Biochemist: The target is a DUF7683 domain-containing protein from Streptomyces, possibly just one domain of it.

Its sequence is: MMMVNRKIYAFSKEDESFVNEIQVPEVSPQVLADVLQVNVENVDYVHDIGPAQALFLERLTGQSLDLTRFDYQLTTLGDDDPEAG

The starting 94-residue minibinder is: MNKKELEELIELIKRYIEELMKLGGGIAVVEIPKEEISEDQLEEVLASLIRFIKRKHPNALQGVLIQRPDPDLTIVTITIGEAIIIIVVEKENN

Predicted structure:
Amino acid sequence: MMMVNRKIYAFSKEDESFVNEIQVPEVSPQVLADVLQVNVENVDYVHDIGPAQALFLERLTGQSLDLTRFDYQLTTLGDDDPEAG
Amino acid sequence: MNKKELEELIELIKRYIEELMKLGGGIAVVEIPKEEISEDQLEEVLASLIRFIKRKHPNALQGVLIQRPDPDLTIVTITIGEAIIIIVVEKENN
């Protein structure tokens, strides 16, 4: 059973410090690939969030993304052992 | 660990990343006692490293994988082109 956990990491543009994380709810990998403009096999890499991605991700997460003050990165974390019983 | 120790850990791992990138690849393993780092602190380490890698090596970060083979062991693998950073968080049993 493969589980992925996606998060948005927020960093202050002012001092580059980590500000917070935003939990991303489950979403179709193909939908996410379309938003990120990548092949679905690459959605689990780390992606910068630009204005186009932010429109979708704000609706998906219900949280405001302020690209003028923060940098955001979408990160996918693998969280299981493929052969774990 | 305290804030200063956490910042020193992040800086140490950044130095490992830069050395591996300079060498054209390799593997560095960082072992952290589970009792010394909270889940929130590990998150801050990961987020900070990811941002550092994206700024210094913009297209090299290939993935971050977290594995938890048992409750007392967390393994984070960060793949950066030909360089691999492995962070092992485990309970000390001496």

Where do they meet?

Structural biologist: The binder's second helix lies against target Y9, F11, F18 and V46, flanked by charged K7, E16 and D71. Its second strand runs alongside target L77 and G78. All structures and binding effects here are inferred by computation, not observed.

Biochemist: What's your verdict on V64I with R68Y: a help, a hindrance, or neither?

Structural biologist: A predicted hindrance. In the parent sequence, our best design so far, strand residue V64 rests on target L77, and loop residue R68 forms a salt bridge with target D79. Isoleucine adds bulk and tyrosine removes the charge, but the variant cannot be placed reliably, so the cause is unclear.

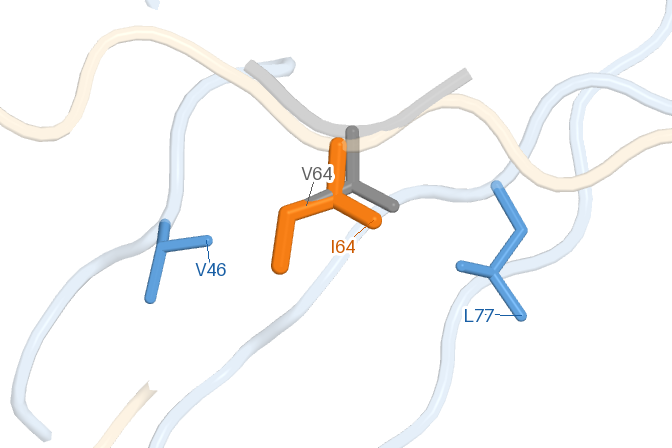
V64I near target V46 and L77, with the old side chain gray, the new one orange and target residues blue. Only one of the repeated predictions is pictured each time, with dashes for its possible hydrogen bonds; the text counts only contacts that most of the models share.

Biochemist: Could E44I with Q62V cost the binder some grip?

Structural biologist: No, the modelled grip tightens, and both enter the parent sequence. Helix position 44 still meets target F18, now with a nonpolar side chain. On the strand, Q62 only grazes target Y45, whereas V62 packs against target V46 and makes a backbone hydrogen bond to it. Binder L61 also gains contact with target Y45. Either substitution could be responsible.

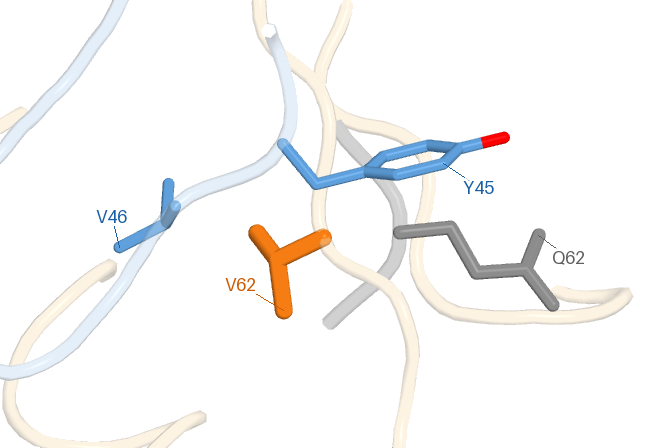
Q62V beside target Y45 and V46.

Biochemist: I'm deciding whether to order I44V with K54G. Does it bind better or worse?

Structural biologist: Worse; predicted binding drops. Binder V44 still reaches target F18. Helix residue K54, however, lies against target V46 and Q73, and glycine keeps only a faint touch on Q73. Lost packing or a floppier helix may contribute.

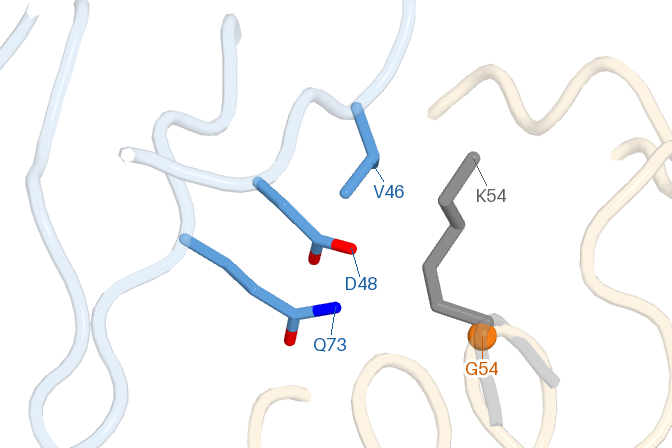
K54G with target V46, D48 and Q73.

Biochemist: Do R55F and Q67R help, hinder, or neither?

Structural biologist: They are expected to hinder. Helix residue R55 pairs with target E16, while uncharged phenylalanine finds no lasting partner. Binder R51 also loses its packing against target D71. Strand position 67 only brushes target D80 either way, so the lost salt bridge seems the likelier cause.

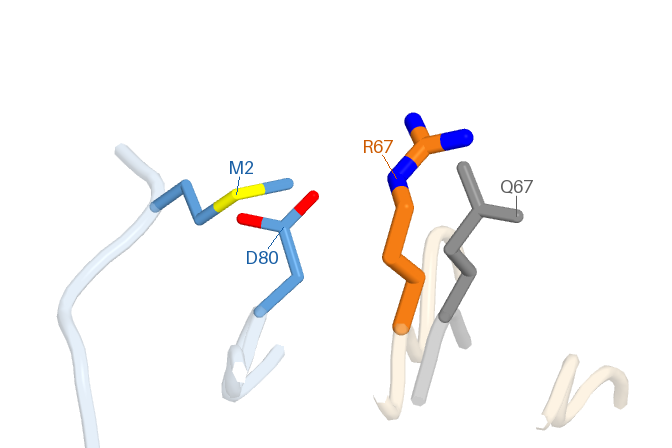
Q67R near target M2 and D80.

Biochemist: Could V62W with I66L loosen the grip?

Structural biologist: Yes, the computed grip loosens greatly. Binder V62 and I66 pack against target V46 and L77 respectively, with backbone hydrogen bonds to V46 and G78. Tryptophan is much larger, and both substitutions remove the beta branching that suits strands. That might matter, though no trustworthy complex emerges.

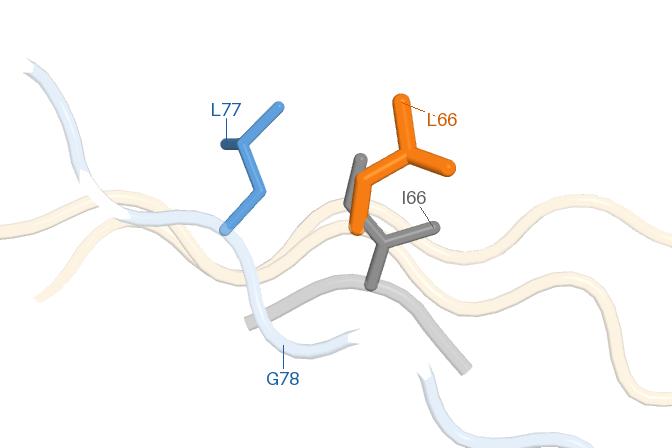
I66L beside target L77 and G78.

Biochemist: Would an A47K, I66L variant bind better or worse?

Structural biologist: Far worse, by prediction, with no dependable placement. Helix residue A47 nestles among target Y9, F11 and F18, where a long, charged lysine probably fits badly. But I66L, facing target L77, appears in both of these steep declines, so I can't single out the lysine.

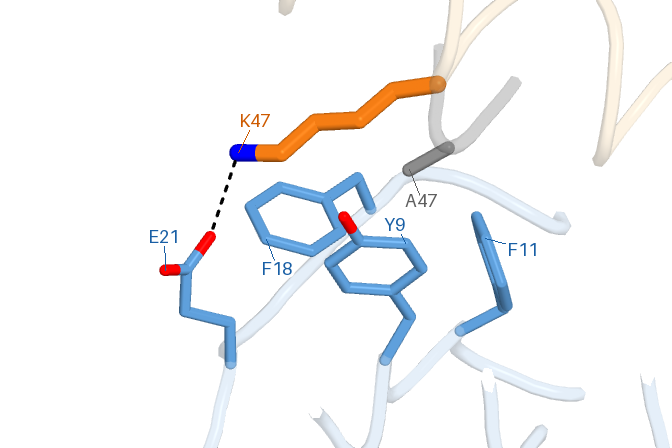
A47K with target Y9, F11, F18 and E21.

Biochemist: Your verdict on E43N with R68K?

Structural biologist: Neither help nor hindrance in the model, so the parent sequence stays. Helix residue E43 forms a salt bridge with target K7 but sits near the like-charged target E21. Asparagine instead hydrogen-bonds to target Y9 and E21, while binder K68 loses the pairing with target D79. Gains and losses may cancel.

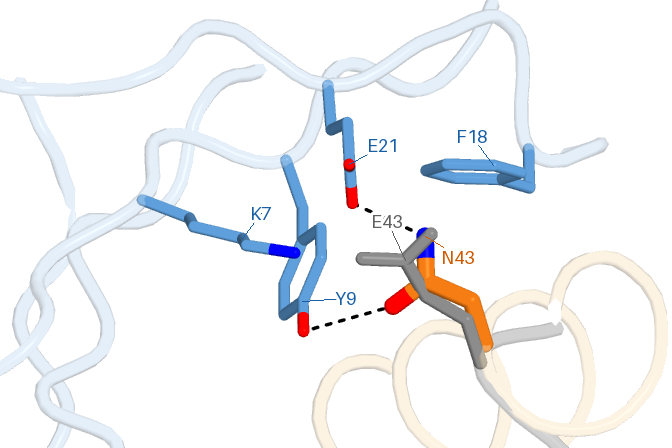
E43N among target K7, Y9, F18 and E21.

Biochemist: Might K54N with L61I cost some grip?

Structural biologist: Yes, the predicted grip loosens. Binder K54 leans on target V46 and Q73, and loop residue L61 on target Y45. Shorter asparagine and differently branched isoleucine may fit less well, but the variant's position is too uncertain to tell.

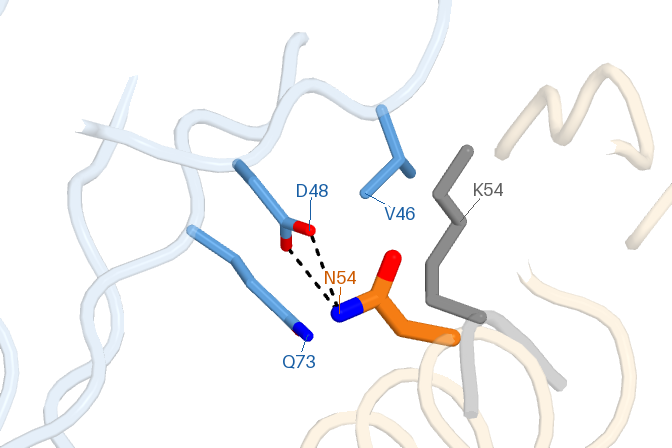
K54N near target V46, D48 and Q73.

Biochemist: If I order L65V with I66T, should I expect better or worse binding?

Structural biologist: Expect worse. Strand residue L65 contacts target M2 and G78, whereas valine meets target D80. Binder T66 keeps the backbone hydrogen bond to target G78 but loses the packing on L77. The smaller side chains probably bury less nonpolar surface.

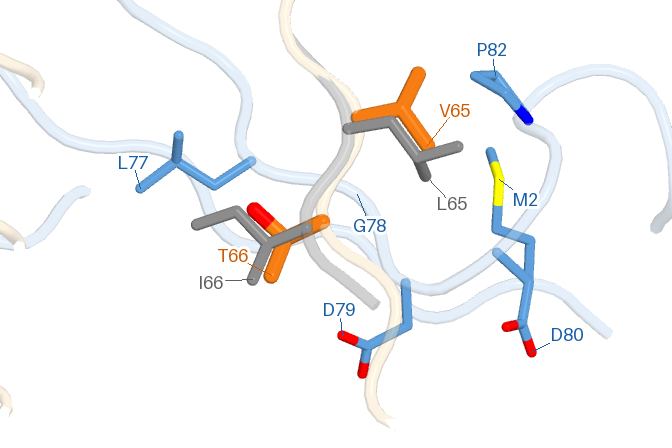
I66T and L65V with target M2, L77, G78, D79, D80 and P82.

Biochemist: Is R55Y with I66T a help or a hindrance?

Structural biologist: A computed hindrance. Tyrosine lacks the charge that pairs binder R55 with target E16, and threonine offers target L77 a more polar neighbor. That is chemical inference, since the new contacts can't be assigned with confidence.

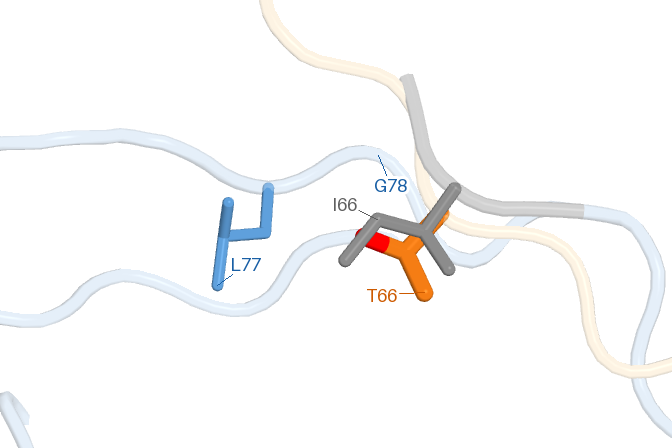
I66T beside target L77 and G78.

Biochemist: Could L46V with I50F weaken the hold?

Structural biologist: Yes, the modelled hold weakens. On the helix, L46 skims target Y9 and L77, while I50 sits against target V46. Valine suits helices less well and phenylalanine may crowd the site, but there is no reliable arrangement to confirm either idea.

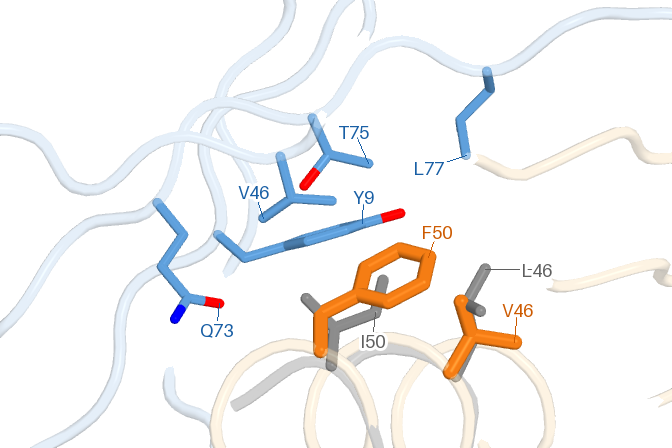
I50F and L46V with target Y9, V46, Q73, T75 and L77.

Biochemist: Does I44D with A47V bind better or worse than the parent sequence?

Structural biologist: Worse; computed binding falls. Binder V47 keeps alanine's contacts with target Y9, F11 and F18, but D44 hardly reaches F18, which isoleucine packs against. Aspartate may be too short to offer the ring much carbon surface, though valine could also strain the fit.

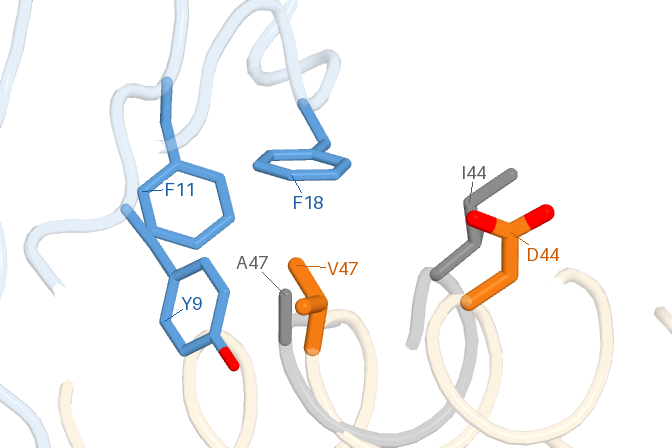
A47V and I44D with target Y9, F11 and F18.

Biochemist: How do you judge R51K with I66T?

Structural biologist: As a predicted hindrance. At helix position 51, lysine preserves the contact with target F11 and the salt bridge to target D71, but not arginine's packing against D71. Binder T66 only grazes target G78 and D80, without the earlier backbone bond or contact with target L77. The strand may be the greater loss.

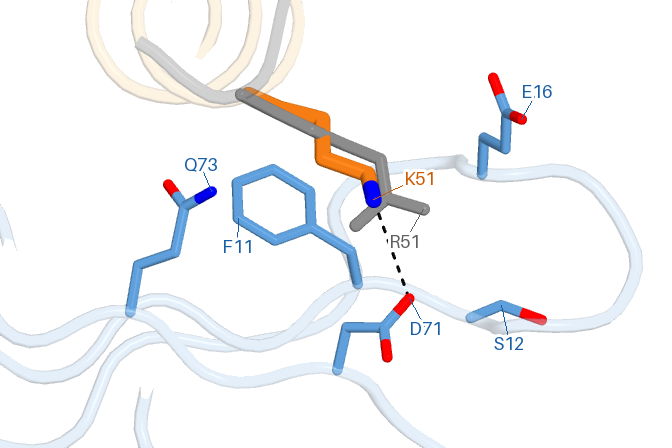
R51K near target F11, S12, E16, D71 and Q73.

Biochemist: Would I50W with K54H cost any grip?

Structural biologist: Yes, the expected grip loosens sharply. Binder I50 and K54, a helical turn apart, share target V46, and K54 also meets target Q73. Rigid rings may not fit there, although no convincing binding geometry emerges to show it.

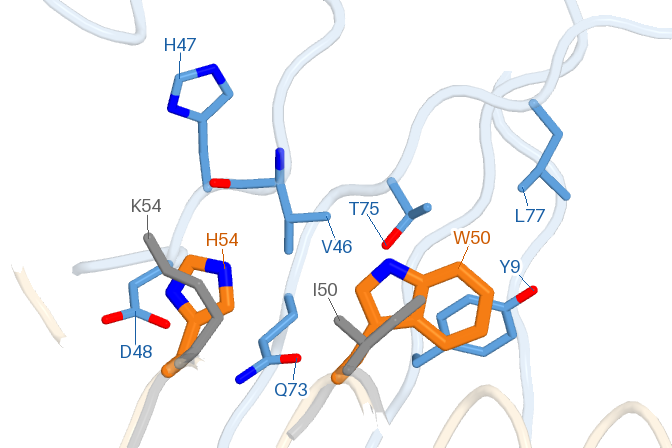
I50W and K54H with target residues including Y9, V46, Q73 and T75.

Biochemist: I'm considering E39K with V62Q. Better or worse?

Structural biologist: Better; predicted binding improves, and both join the parent sequence. Helix residue E39 has no stable partner, whereas lysine reaches target G85, and its charge may suit that acidic tail. Restoring Q62 gives up the contacts with target V46. Elsewhere, binder I50 gains target T75, R51 shifts its packing from target D71 to Q73, and L61 leaves target Y45. Binder I66 trades packing on target L77 for a backbone bond to D80. Neither substitution earns the credit alone.

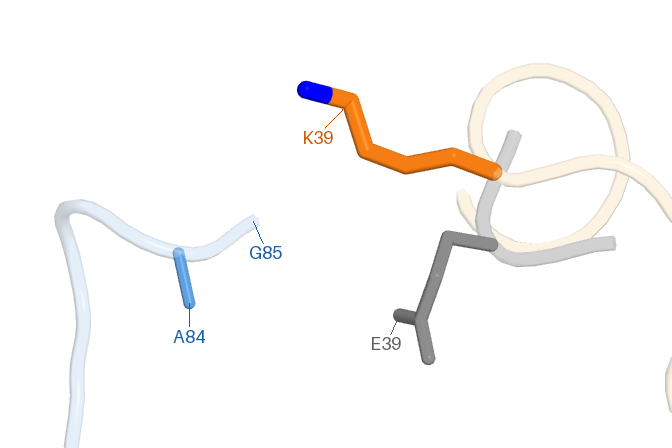
E39K beside target A84 and G85.

Biochemist: And E43D with R68E: help, hindrance, or neither?

Structural biologist: A large hindrance in the predictions. Binder R68 now forms salt bridges with target D79 and D80, so glutamate would probably be repelled. Shortening binder E43 may also disturb its bonds to target K7 and Y9. The variant's own contacts remain unresolved.

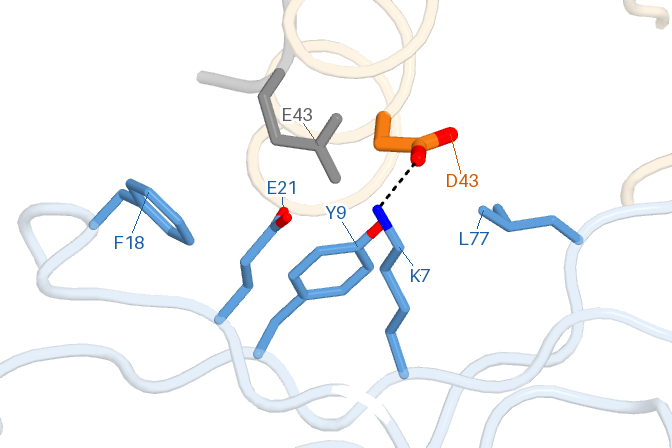
E43D with target K7, Y9, F18, E21 and L77.

Biochemist: Could I44E with A60E cost the binder some grip?

Structural biologist: No, the predicted grip tightens greatly, and both are kept. The restored binder E44 rests on target F18 as isoleucine does, and loop position 60 has no persistent target contact before or after. The contacts don't explain this gain.

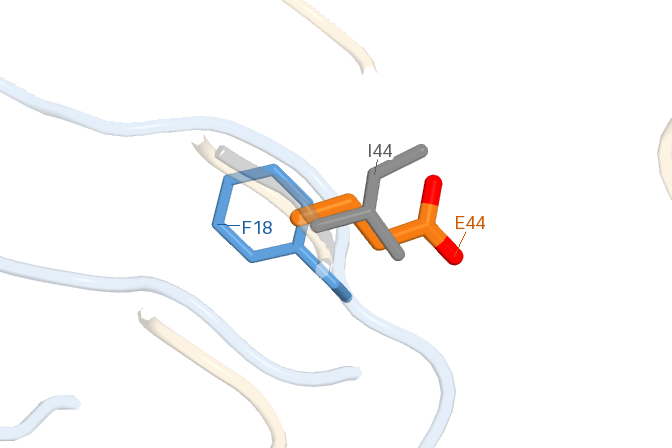
I44E beside target F18.

Biochemist: Which design comes out best overall?

Structural biologist: That variant, whose sequence is: MNKKELEELIELIKRYIEELMKLGGGIAVVEIPKEEISKDQLEEVLASLIRFIKRKHPNELQGVLIQRPDPDLTIVTITIGEAIIIIVVEKENN

It is predicted to bind far better than the start, with a confidently modelled interface. Since positions 44 and 62 revert, only E39K and A60E distinguish it.

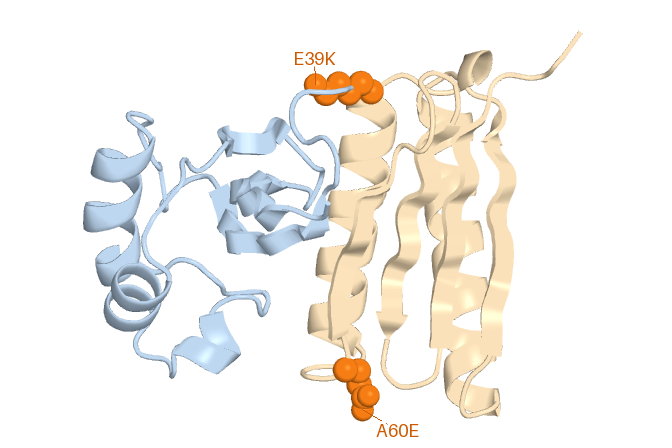
The final complex, with the target pale blue, the binder pale orange and the E39K and A60E side chains as orange spheres.

Biochemist: So what does this target want from a binder?

Structural biologist: The predictions favor a helix with small A47 among target Y9, F11 and F18, aliphatic I50 against target V46 and T75, and enough reach at 44 and 54 to meet target F18 and V46. Around these, binder E43, R51 and R55 complement target K7, D71 and E16.

Along the strand, they favor nonpolar V64 and L65 against target L77 and M2, and I66 with its backbone bonded to target G78 and D80. Positive R68 and K39 meet the target's acidic tail, while any benefit of binder E60 is unexplained.

They argue against rings at binder positions 50, 55 and 62, lysine at 47, aspartate at 44, shorter residues at 54, leucine or threonine at 66, and negative charge at 68. Each warning comes from paired substitutions, so it is tentative for any single position.